Nanobody design against an Acinetobacter PsiF repeat-containing protein

The target was a PsiF repeat-containing protein from Acinetobacter, or possibly one domain of it. Its site was mostly helical, mixing hydrophobic side chains with polar and charged ones.

Target sequence: MKNMMLKTAGAFLVAALASQTYAADLSKSTNIRGDLEKNCQTSFTNAKVLSTSEASKFCKCTIDSQAKMTNADEWEIQSAINAKKDPRTVGVVKRTEQYMNTCAGADLIKKVQTAAQSAQAKKK

Starting binder, a 116-residue nanobody: EVQLVESGGGLVQAGGSLRLFCAASGFIAYAVITAWLRQAPGKRREWVALIRLRGGTDYADSVKDRFTISRDNAKNTVSLQMNSLKPEDTAIYFCARFDVLLGWLWGQGTQVTVSS

Folding the sequences together gives this model.
Amino acid sequence: MKNMMLKTAGAFLVAALASQTYAADLSKSTNIRGDLEKNCQTSFTNAKVLSTSEASKFCKCTIDSQAKMTNADEWEIQSAINAKKDPRTVGVVKRTEQYMNTCAGADLIKKVQTAAQSAQAKKK
Amino acid sequence: EVQLVESGGGLVQAGGSLRLFCAASGFIAYAVITAWLRQAPGKRREWVALIRLRGGTDYADSVKDRFTISRDNAKNTVSLQMNSLKPEDTAIYFCARFDVLLGWLWGQGTQVTVSS
């Protein structure tokens, strides 16, 4: 009882604490777009998924694509979900993938998609 | 990793409250929908609440007026405030996010237990 739980907990806590940096506070931001890009970059580099230069490129493209998304785009995704269809099949998804391939490049996108797929596979 | 992590679960007495948190790492800009689902022992996983990119929310009838979903854009977290909890709310609660590039992503879940 005395040492088994503490040793295990201590090892996990030390490893988890060593890798954190923090996102910008958007509620006080004078440059919302810049801080969104920084928060995106910080998220990928803290997760060890992308290098700094990769994250800068990917996040610039991602935030630009988010800025172009409309209410109609969200309605299209929601309508597919309500119809019990795969929302990956709607036009806004295809348009976004095409833009990201041009802006960030297919190799970088695949790297992010592969990392996400690997993380999701562990949850089955 | 690109992942979602739930926290805030625990044991609470009926009539009590809990707040769940869903944090994301690795990809935050394309979360068109973030949703909470739950799975009680021996039951199918069911939808609870969702929040869309522009802030619209929807709730399952069984939790309407008791649960509130909200987003903290500064911390890239979505939370679920659960009030007036009942024993039938006992379940593992899962966070899920629909991302345009990645599809559906989901976390490992956090246990909520409501005692009578």
């Amino acid at each position: 009882m005395k040492n088994m739980m503490l040793k295990t907990a201590g090892a996990f806590l030390v490893a988890a604490l060593a890798s954190q940096t923090y996102a910008a506070d958007l509620s006080k931001s004078t440059n919302i777009r810049g801080d969104l890009e920084k928060n995106c970059q910080t998220s990928f580099t803290n997760a060890k998924v992308l290098s700094t230069s990769e994250a800068s490129k990917f996040c610039k493209c991602t935030i630009d694509s988010q800025a172009k998304m409309t209410n109609a785009d969200e309605w299209e995704i929601q309508s597919a979900i309500n119809a019990k269809k795969d929302p990956r099949t709607v036009g806004v998804v295809k348009r976004t993938e095409q833009y990201m391939n041009t802006c960030a490049g297919a190799d970088l996108i695949k790297k992010v998609q592969t990392a996400a797929q690997s993380a999701q596979a562990k949850k089955k | 990793e690109v992942q979602l992590v739930e926290s805030g679960g625990g044991l609470v007495q009926a009539g009590g409250s809990l707040r769940l948190f869903c944090a994301a790492s690795g990809f935050i800009a394309y979360a068109v929908i973030t949703a909470w689902l739950r799975q009680a022992p021996g039951k199918r996983r069911e939808w609870v609440a969702l929040i869309r990119l522009r802030g619209g929310t929807d709730y399952a009838d069984s939790v309407k007026d008791r649960f509130t979903i909200s987003r903290d854009n500064a911390k890239n977290t979505v939370s679920l405030q659960m009030n007036s909890l009942k024993p039938e709310d006992t379940a593992i609660y899962f966070c899920a996010r629909f991302d345009v590039l990645l599809g559906w992503l989901w976390g490992q879940g956090t246990q909520v237990t409501v005692s009578s």

All structures were predicted, and every statement about binding came from assessing those models, not from measurement. Residues are numbered sequentially along each chain, not by an antibody scheme. Each mutant was made from, and compared with, the best design so far, called the parent sequence.

Mutant 1. Tyr30Ser + Leu101Phe ranked lower than the parent sequence. In CDR1, Tyr30 had packed against target Thr62, Ser65 and Thr96 and hydrogen-bonded to Ser65, whereas the small serine only grazed the surface. In CDR3, Phe101 kept target Met100 and reached Ile109, but lost Phe58, Glu97 and a backbone hydrogen bond to Gln113. Either swap could have been responsible.

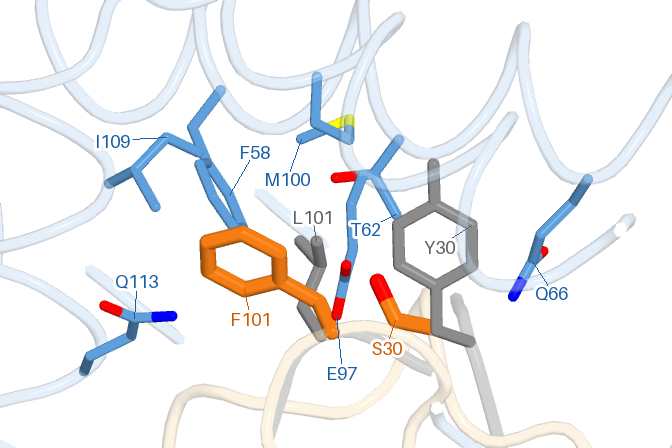
Leu101Phe and Tyr30Ser near target Phe58, Thr62, Gln66 and Met100, with old side chains gray, new ones orange and target residues blue. Dashes in these pictures mark polar contacts in a single prediction; only those that persist from model to model count as bonds in the text.

Mutant 2. Tyr30Phe + Leu50Phe + Leu102Ile + Gly103Phe came out ahead in the prediction and became the parent sequence. The pose shifted, and Phe30 gave up the hydrogen bond to target Ser65 but added packing on Gln66 and Met69. Phe50 in CDR2 lay against target Gln78 and Ile81, and Phe103 against Arg88, where the old residues had hardly made contact. Ile102 kept target Val112 and Ala116. Broader nonpolar packing probably helped, though no swap was isolated.

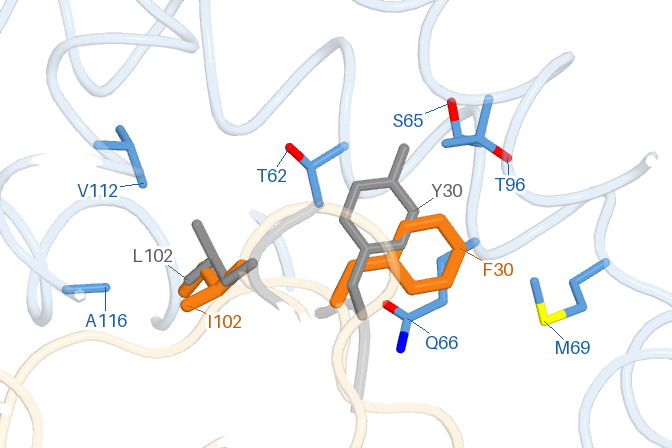
Tyr30Phe and Leu102Ile with target Ser65, Gln66, Met69, Val112 and Ala116.

Mutant 3. Asp58Tyr + Leu105Tyr ranked far worse. Asp58 in CDR2 had only brushed target Gln78, and Tyr58 found no steady partner, while Tyr105 in CDR3 rested on target Gln120 as leucine had. Elsewhere, binder Phe27 lost target Ser43 and binder Ile33 lost Ile77, but these modest changes did not explain so large a drop.

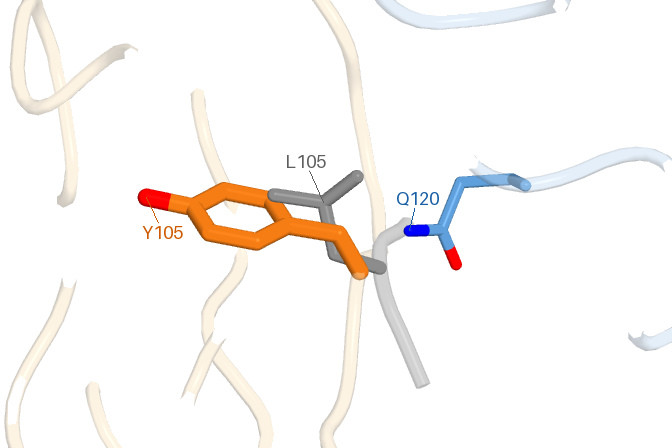
Leu105Tyr beside target Gln120.

Mutant 4. With Arg54Leu + Leu101Ile, predicted binding was stronger, and both swaps were carried forward. Arg54 in CDR2 had formed a salt bridge with target Glu74 and a hydrogen bond to the Met69 backbone. Leucine lost both, but packed along target Met69, Thr70, Asn71 and Glu74 and kept the backbone bond to Glu74. In the shifted pose, binder Leu53 also bonded to Glu74 through its backbone, and Ile101 added target Thr62. The salt bridge thus appeared dispensable.

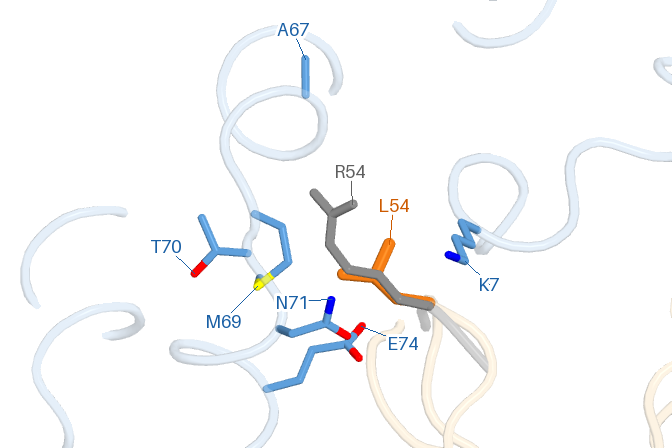
Arg54Leu with target Met69, Thr70, Asn71 and Glu74.

Mutant 5. Phe27Tyr + Ile33Glu + Phe50Tyr fell far behind in the prediction. No reliable pose emerged. In the parent sequence, Phe27 had sat among target Phe44, Val49, Ala115 and Ala116, Ile33 on Ile77 and Gln78, and Phe50 on Gln78 and Ile81. Putting hydroxyls and a charge into these largely nonpolar contacts may have been costly, since buried polar groups need partners.

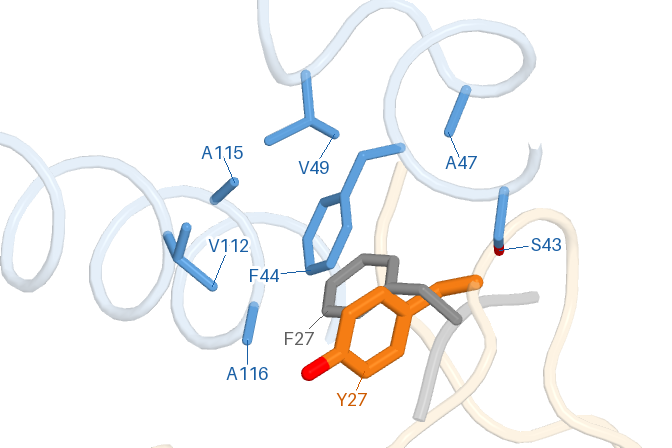
Phe27Tyr among target Phe44, Val49, Val112, Ala115 and Ala116.

Mutant 6. Phe30Trp + Leu53His + Leu54Ala was expected to be a much weaker binder. The pose shifted, and Trp30 met target Leu36 and Gln66 but left Thr62, Ser65, Met69 and Thr96, perhaps because it was too large for that spot. His53 lost packing on target Gln66 and the bond to Glu74. Ala54 kept its backbone bond to Glu74 but none of leucine's packing.

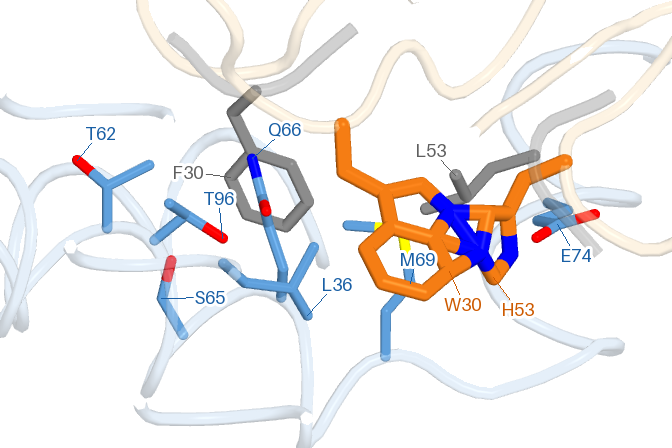
Phe30Trp and Leu53His with target Leu36, Gln66, Met69 and Glu74.

Mutant 7. Leu54Glu + Phe103Trp + Trp104Ala ranked far lower. The complex could not be modelled with confidence, leaving only the old contacts as clues. Glu54 would have faced the like charge of target Glu74, and Ala104 removed a CDR3 ring that had covered target Ile81 and Pro87. The effect of a larger ring at 103, beside target Arg88, was unknown.

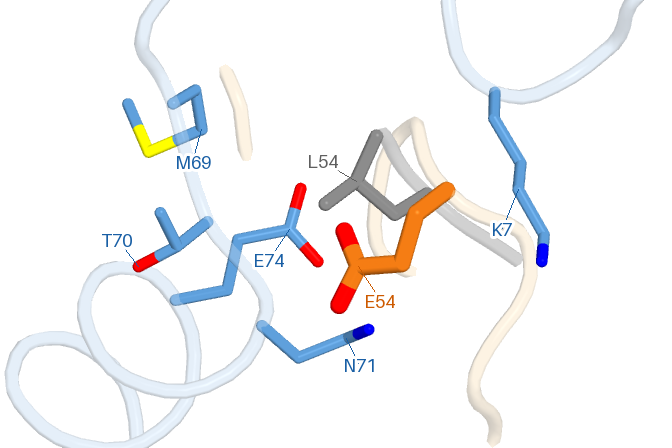
Leu54Glu, laid onto the parent pose, near target Met69, Asn71 and Glu74.

Mutant 8. For Val100Phe + Ile101Tyr, predicted binding was much weaker. There was no dependable pose. Val100 had fitted against target Val93 and Thr96, and Ile101 against Phe58, Thr62 and Met100. Adjacent aromatic rings may have crowded a surface suited to compact aliphatic side chains.

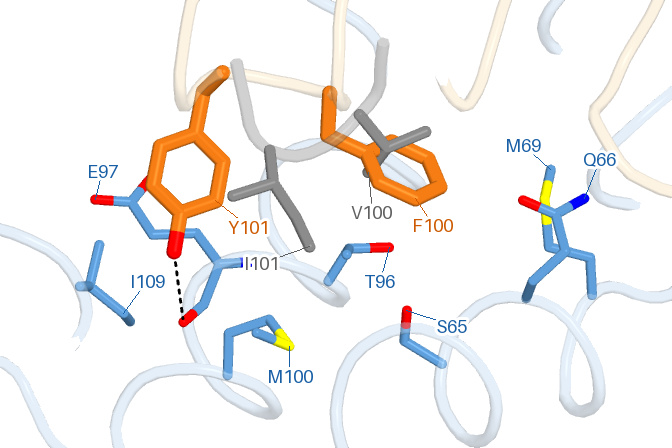
Ile101Tyr and Val100Phe near target Met69, Thr96, Glu97 and Met100.

Mutant 9. Ile28Arg + Leu53Tyr + Phe98Arg ranked much worse. The nanobody adopted a different pose, with Tyr53 on target Leu36 and Ile63 and Arg28 making no steady contact. Phe98 in CDR3 had packed among target Ile77, Pro87, Arg88 and Val93, whereas Arg98 formed a salt bridge with Glu74 instead. That mostly hydrophobic patch, with its own positive charge, probably suited arginine poorly.

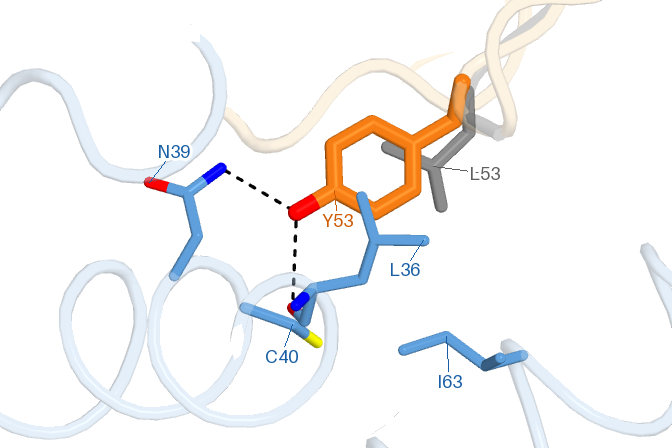
Leu53Tyr, with the old binder laid onto the new pose, near target Leu36, Asn39, Cys40 and Ile63.

Mutant 10. Val32Pro + Phe103Gly ranked about level with the parent sequence, which was kept. As the pose shifted, Pro32 in CDR1 packed on target Met69 and Ile77, where valine had touched Glu74. Gly103 lost the contact with target Arg88. Either both swaps mattered little or their effects cancelled.

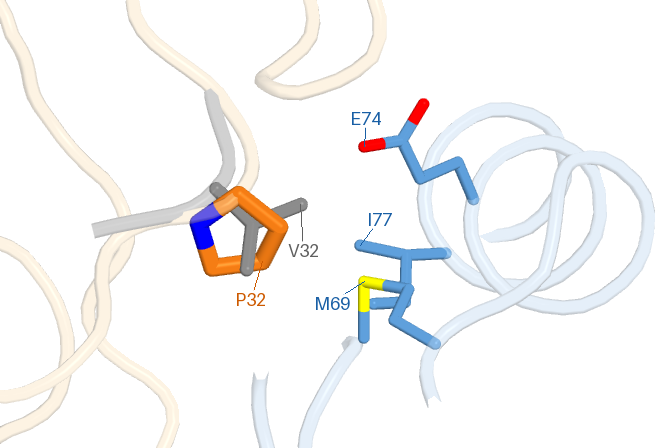
Val32Pro with target Met69, Glu74 and Ile77.

Mutant 11. Ala29Met + Arg52His + Leu53Gln + Val100Ser came out far behind in the prediction. Its placement on the target was uncertain. Arg52 in CDR2 had packed on target Glu74 and hydrogen-bonded to Gln78, a reach histidine might lack. The other swaps added bulk beside target Phe58 and polarity beside Gln66 and Val93, so the cause could not be singled out.

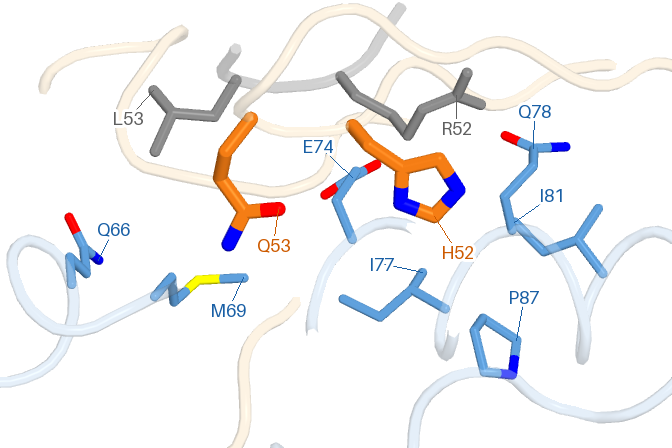
Arg52His and Leu53Gln near target Gln66, Glu74, Ile77 and Gln78.

Mutant 12. Ile28Thr + Leu53Ile + Val100Leu + Ile101Ala ranked much lower. In a different pose, Ala101 touched target Val93 and Glu97, losing Phe58, Thr62, Met100 and the bond to Gln113. Leu100 kept only target Thr96, Ile53 moved to Leu36, and Thr28 had no steady partner. Shortening residue 101 plausibly removed a hydrophobic anchor.

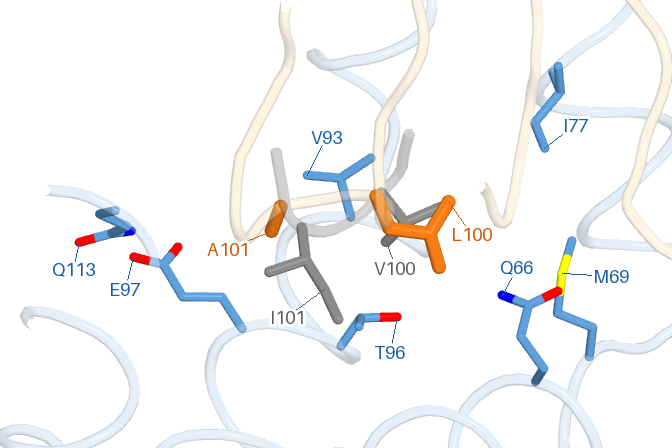
Ile101Ala and Val100Leu with target Val93, Thr96, Glu97 and Gln113.

Mutant 13. With Phe27Leu + Phe50Tyr + Arg52Gln, predicted binding was far weaker. The model settled on no trustworthy pose. The swaps removed the ring beside target Phe44 and Val49, added a hydroxyl near Ile81, and took away the positive charge next to Glu74. Phe50Tyr had also been in mutant 5, but was never tested alone.

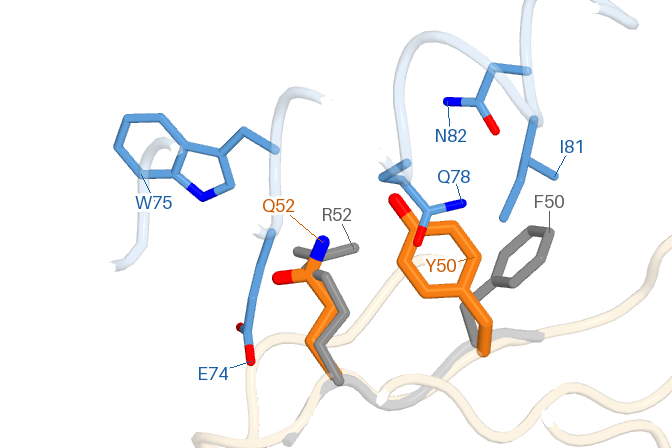
Arg52Gln and Phe50Tyr, laid onto the parent pose, near target Glu74, Gln78 and Ile81.

Mutant 14. Ala29Gly + Val100Leu ranked worse. Gly29 in CDR1 lost the packing on target Phe58 and made a backbone hydrogen bond to Gln66, while Leu100 again held Thr96 without Val93. The pose shifted, and binder Phe27 slipped off target Ser43, Ala115 and Ala116. Thinner hydrophobic packing was a likely reason.

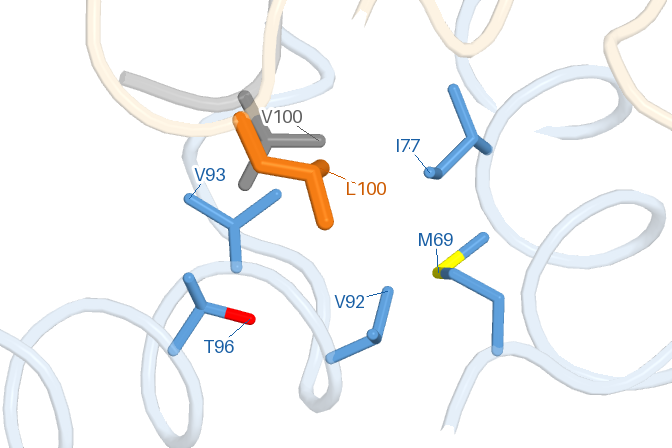
Val100Leu with target Met69, Ile77, Val93 and Thr96.

Mutant 15. Leu54Thr + Phe98Trp + Ile102Leu + Leu105Phe was expected to be a far weaker binder. No convincing pose was found. Threonine offered less surface to target Met69, Thr70 and Asn71, and tryptophan may have overfilled the space between target Ile77 and Val93. Leu102 had been tolerated in the starting design, and the effect of Phe105 beside target Gln120 was unclear.

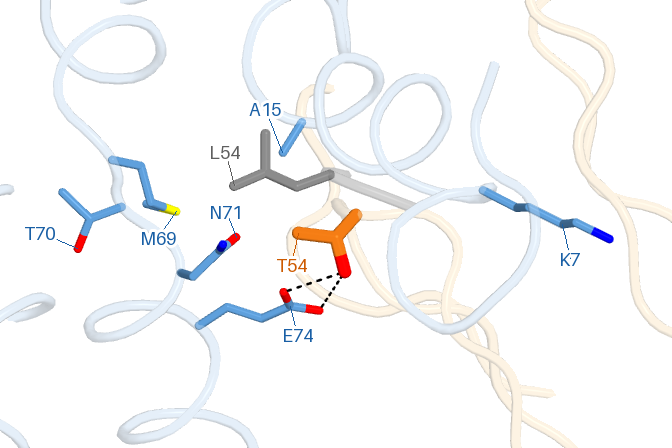
Leu54Thr near target Met69, Thr70, Asn71 and Glu74.

Mutant 16. Val100Ile + Ile101Phe + Phe103Gly came out behind in the prediction. Ile100 kept target Val93 and Thr96 and added a backbone bond to Arg88, which Gly103 scarcely reached. Phe101 traded target Thr62 for Ile109. With the shift in pose, binder Phe98 lost target Val93 and binder Leu54 lost Met69. Phe101 was a suspect, having also featured in mutant 1.

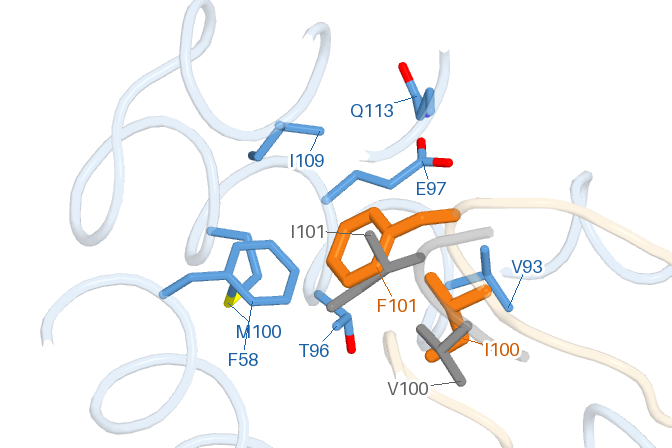
Ile101Phe and Val100Ile with target Phe58, Val93, Thr96, Met100 and Ile109.

Mutant 17. Ile28Asn + Ala31Pro + Val100Ile ranked higher and replaced the parent sequence. In CDR1, Asn28 stayed at the fringe near target Ser43 and Phe44, and Pro31 only brushed Gln66. Ile100 had the same partners as valine. The pose shifted, bringing binder Phe27 onto target Val112 and giving binder Ala29 a backbone bond to Thr62, although binder Phe30 and Ile101 left Thr62. The swapped residues' own contacts explained little; proline may have stiffened the loop in a useful shape.

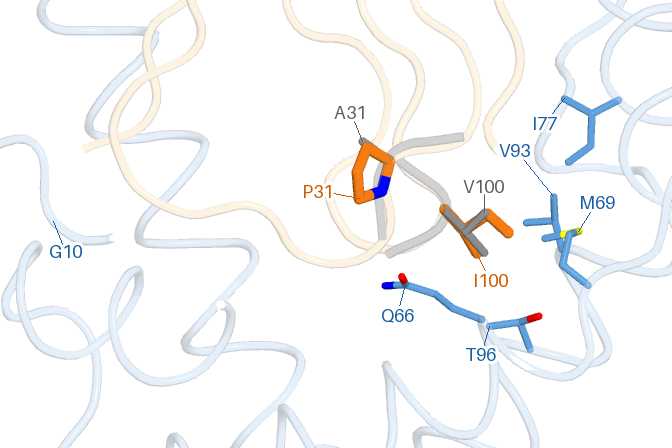
Val100Ile and Ala31Pro with target Gln66, Met69, Val93 and Thr96.

Mutant 17 was the best design overall. It combined the swaps of mutants 2, 4 and 17, ranked far better than the start, and had a confidently predicted interface.

Final sequence: EVQLVESGGGLVQAGGSLRLFCAASGFNAFPVITAWLRQAPGKRREWVAFIRLLGGTDYADSVKDRFTISRDNAKNTVSLQMNSLKPEDTAIYFCARFDIIIFWLWGQGTQVTVSS

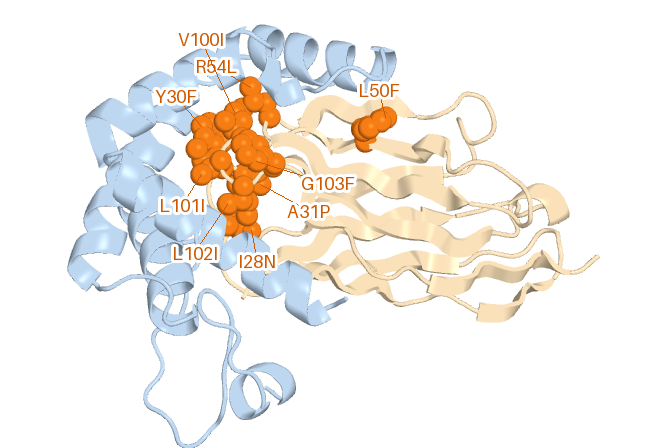
The final complex, with the target pale blue, the binder pale orange and side chains that differ from the start as orange spheres.

The predictions favored broad hydrophobic packing from all three CDRs, though swaps always came in groups, so each preference is an inference. In CDR1, they favored phenylalanine at 27 against target Phe44, Val49 and Val112, alanine at 29 against Phe58, phenylalanine at 30 across Ser65, Gln66, Met69 and Thr96, and isoleucine at 33 on Ile77. In CDR2, they favored Phe50 on target Ile81, Arg52 hydrogen-bonded to Gln78, and Leu53 and Leu54 with backbone bonds to Glu74. In CDR3, they favored Phe98 and Trp104 around target Pro87, and branched aliphatic side chains at 100 to 102, all finally isoleucine, against target Val93, Phe58, Met100 and Val112. The ring at 103 seemed less essential.

The changes to avoid, judged by the lower-ranked mutants, were charges at binder positions 33 and 98, added hydroxyls at 27 and 50, serine or tryptophan at 30, short or acidic residues at 54, leucine at 100, aromatic rings at 100 or 101, and alanine at 101 or 104.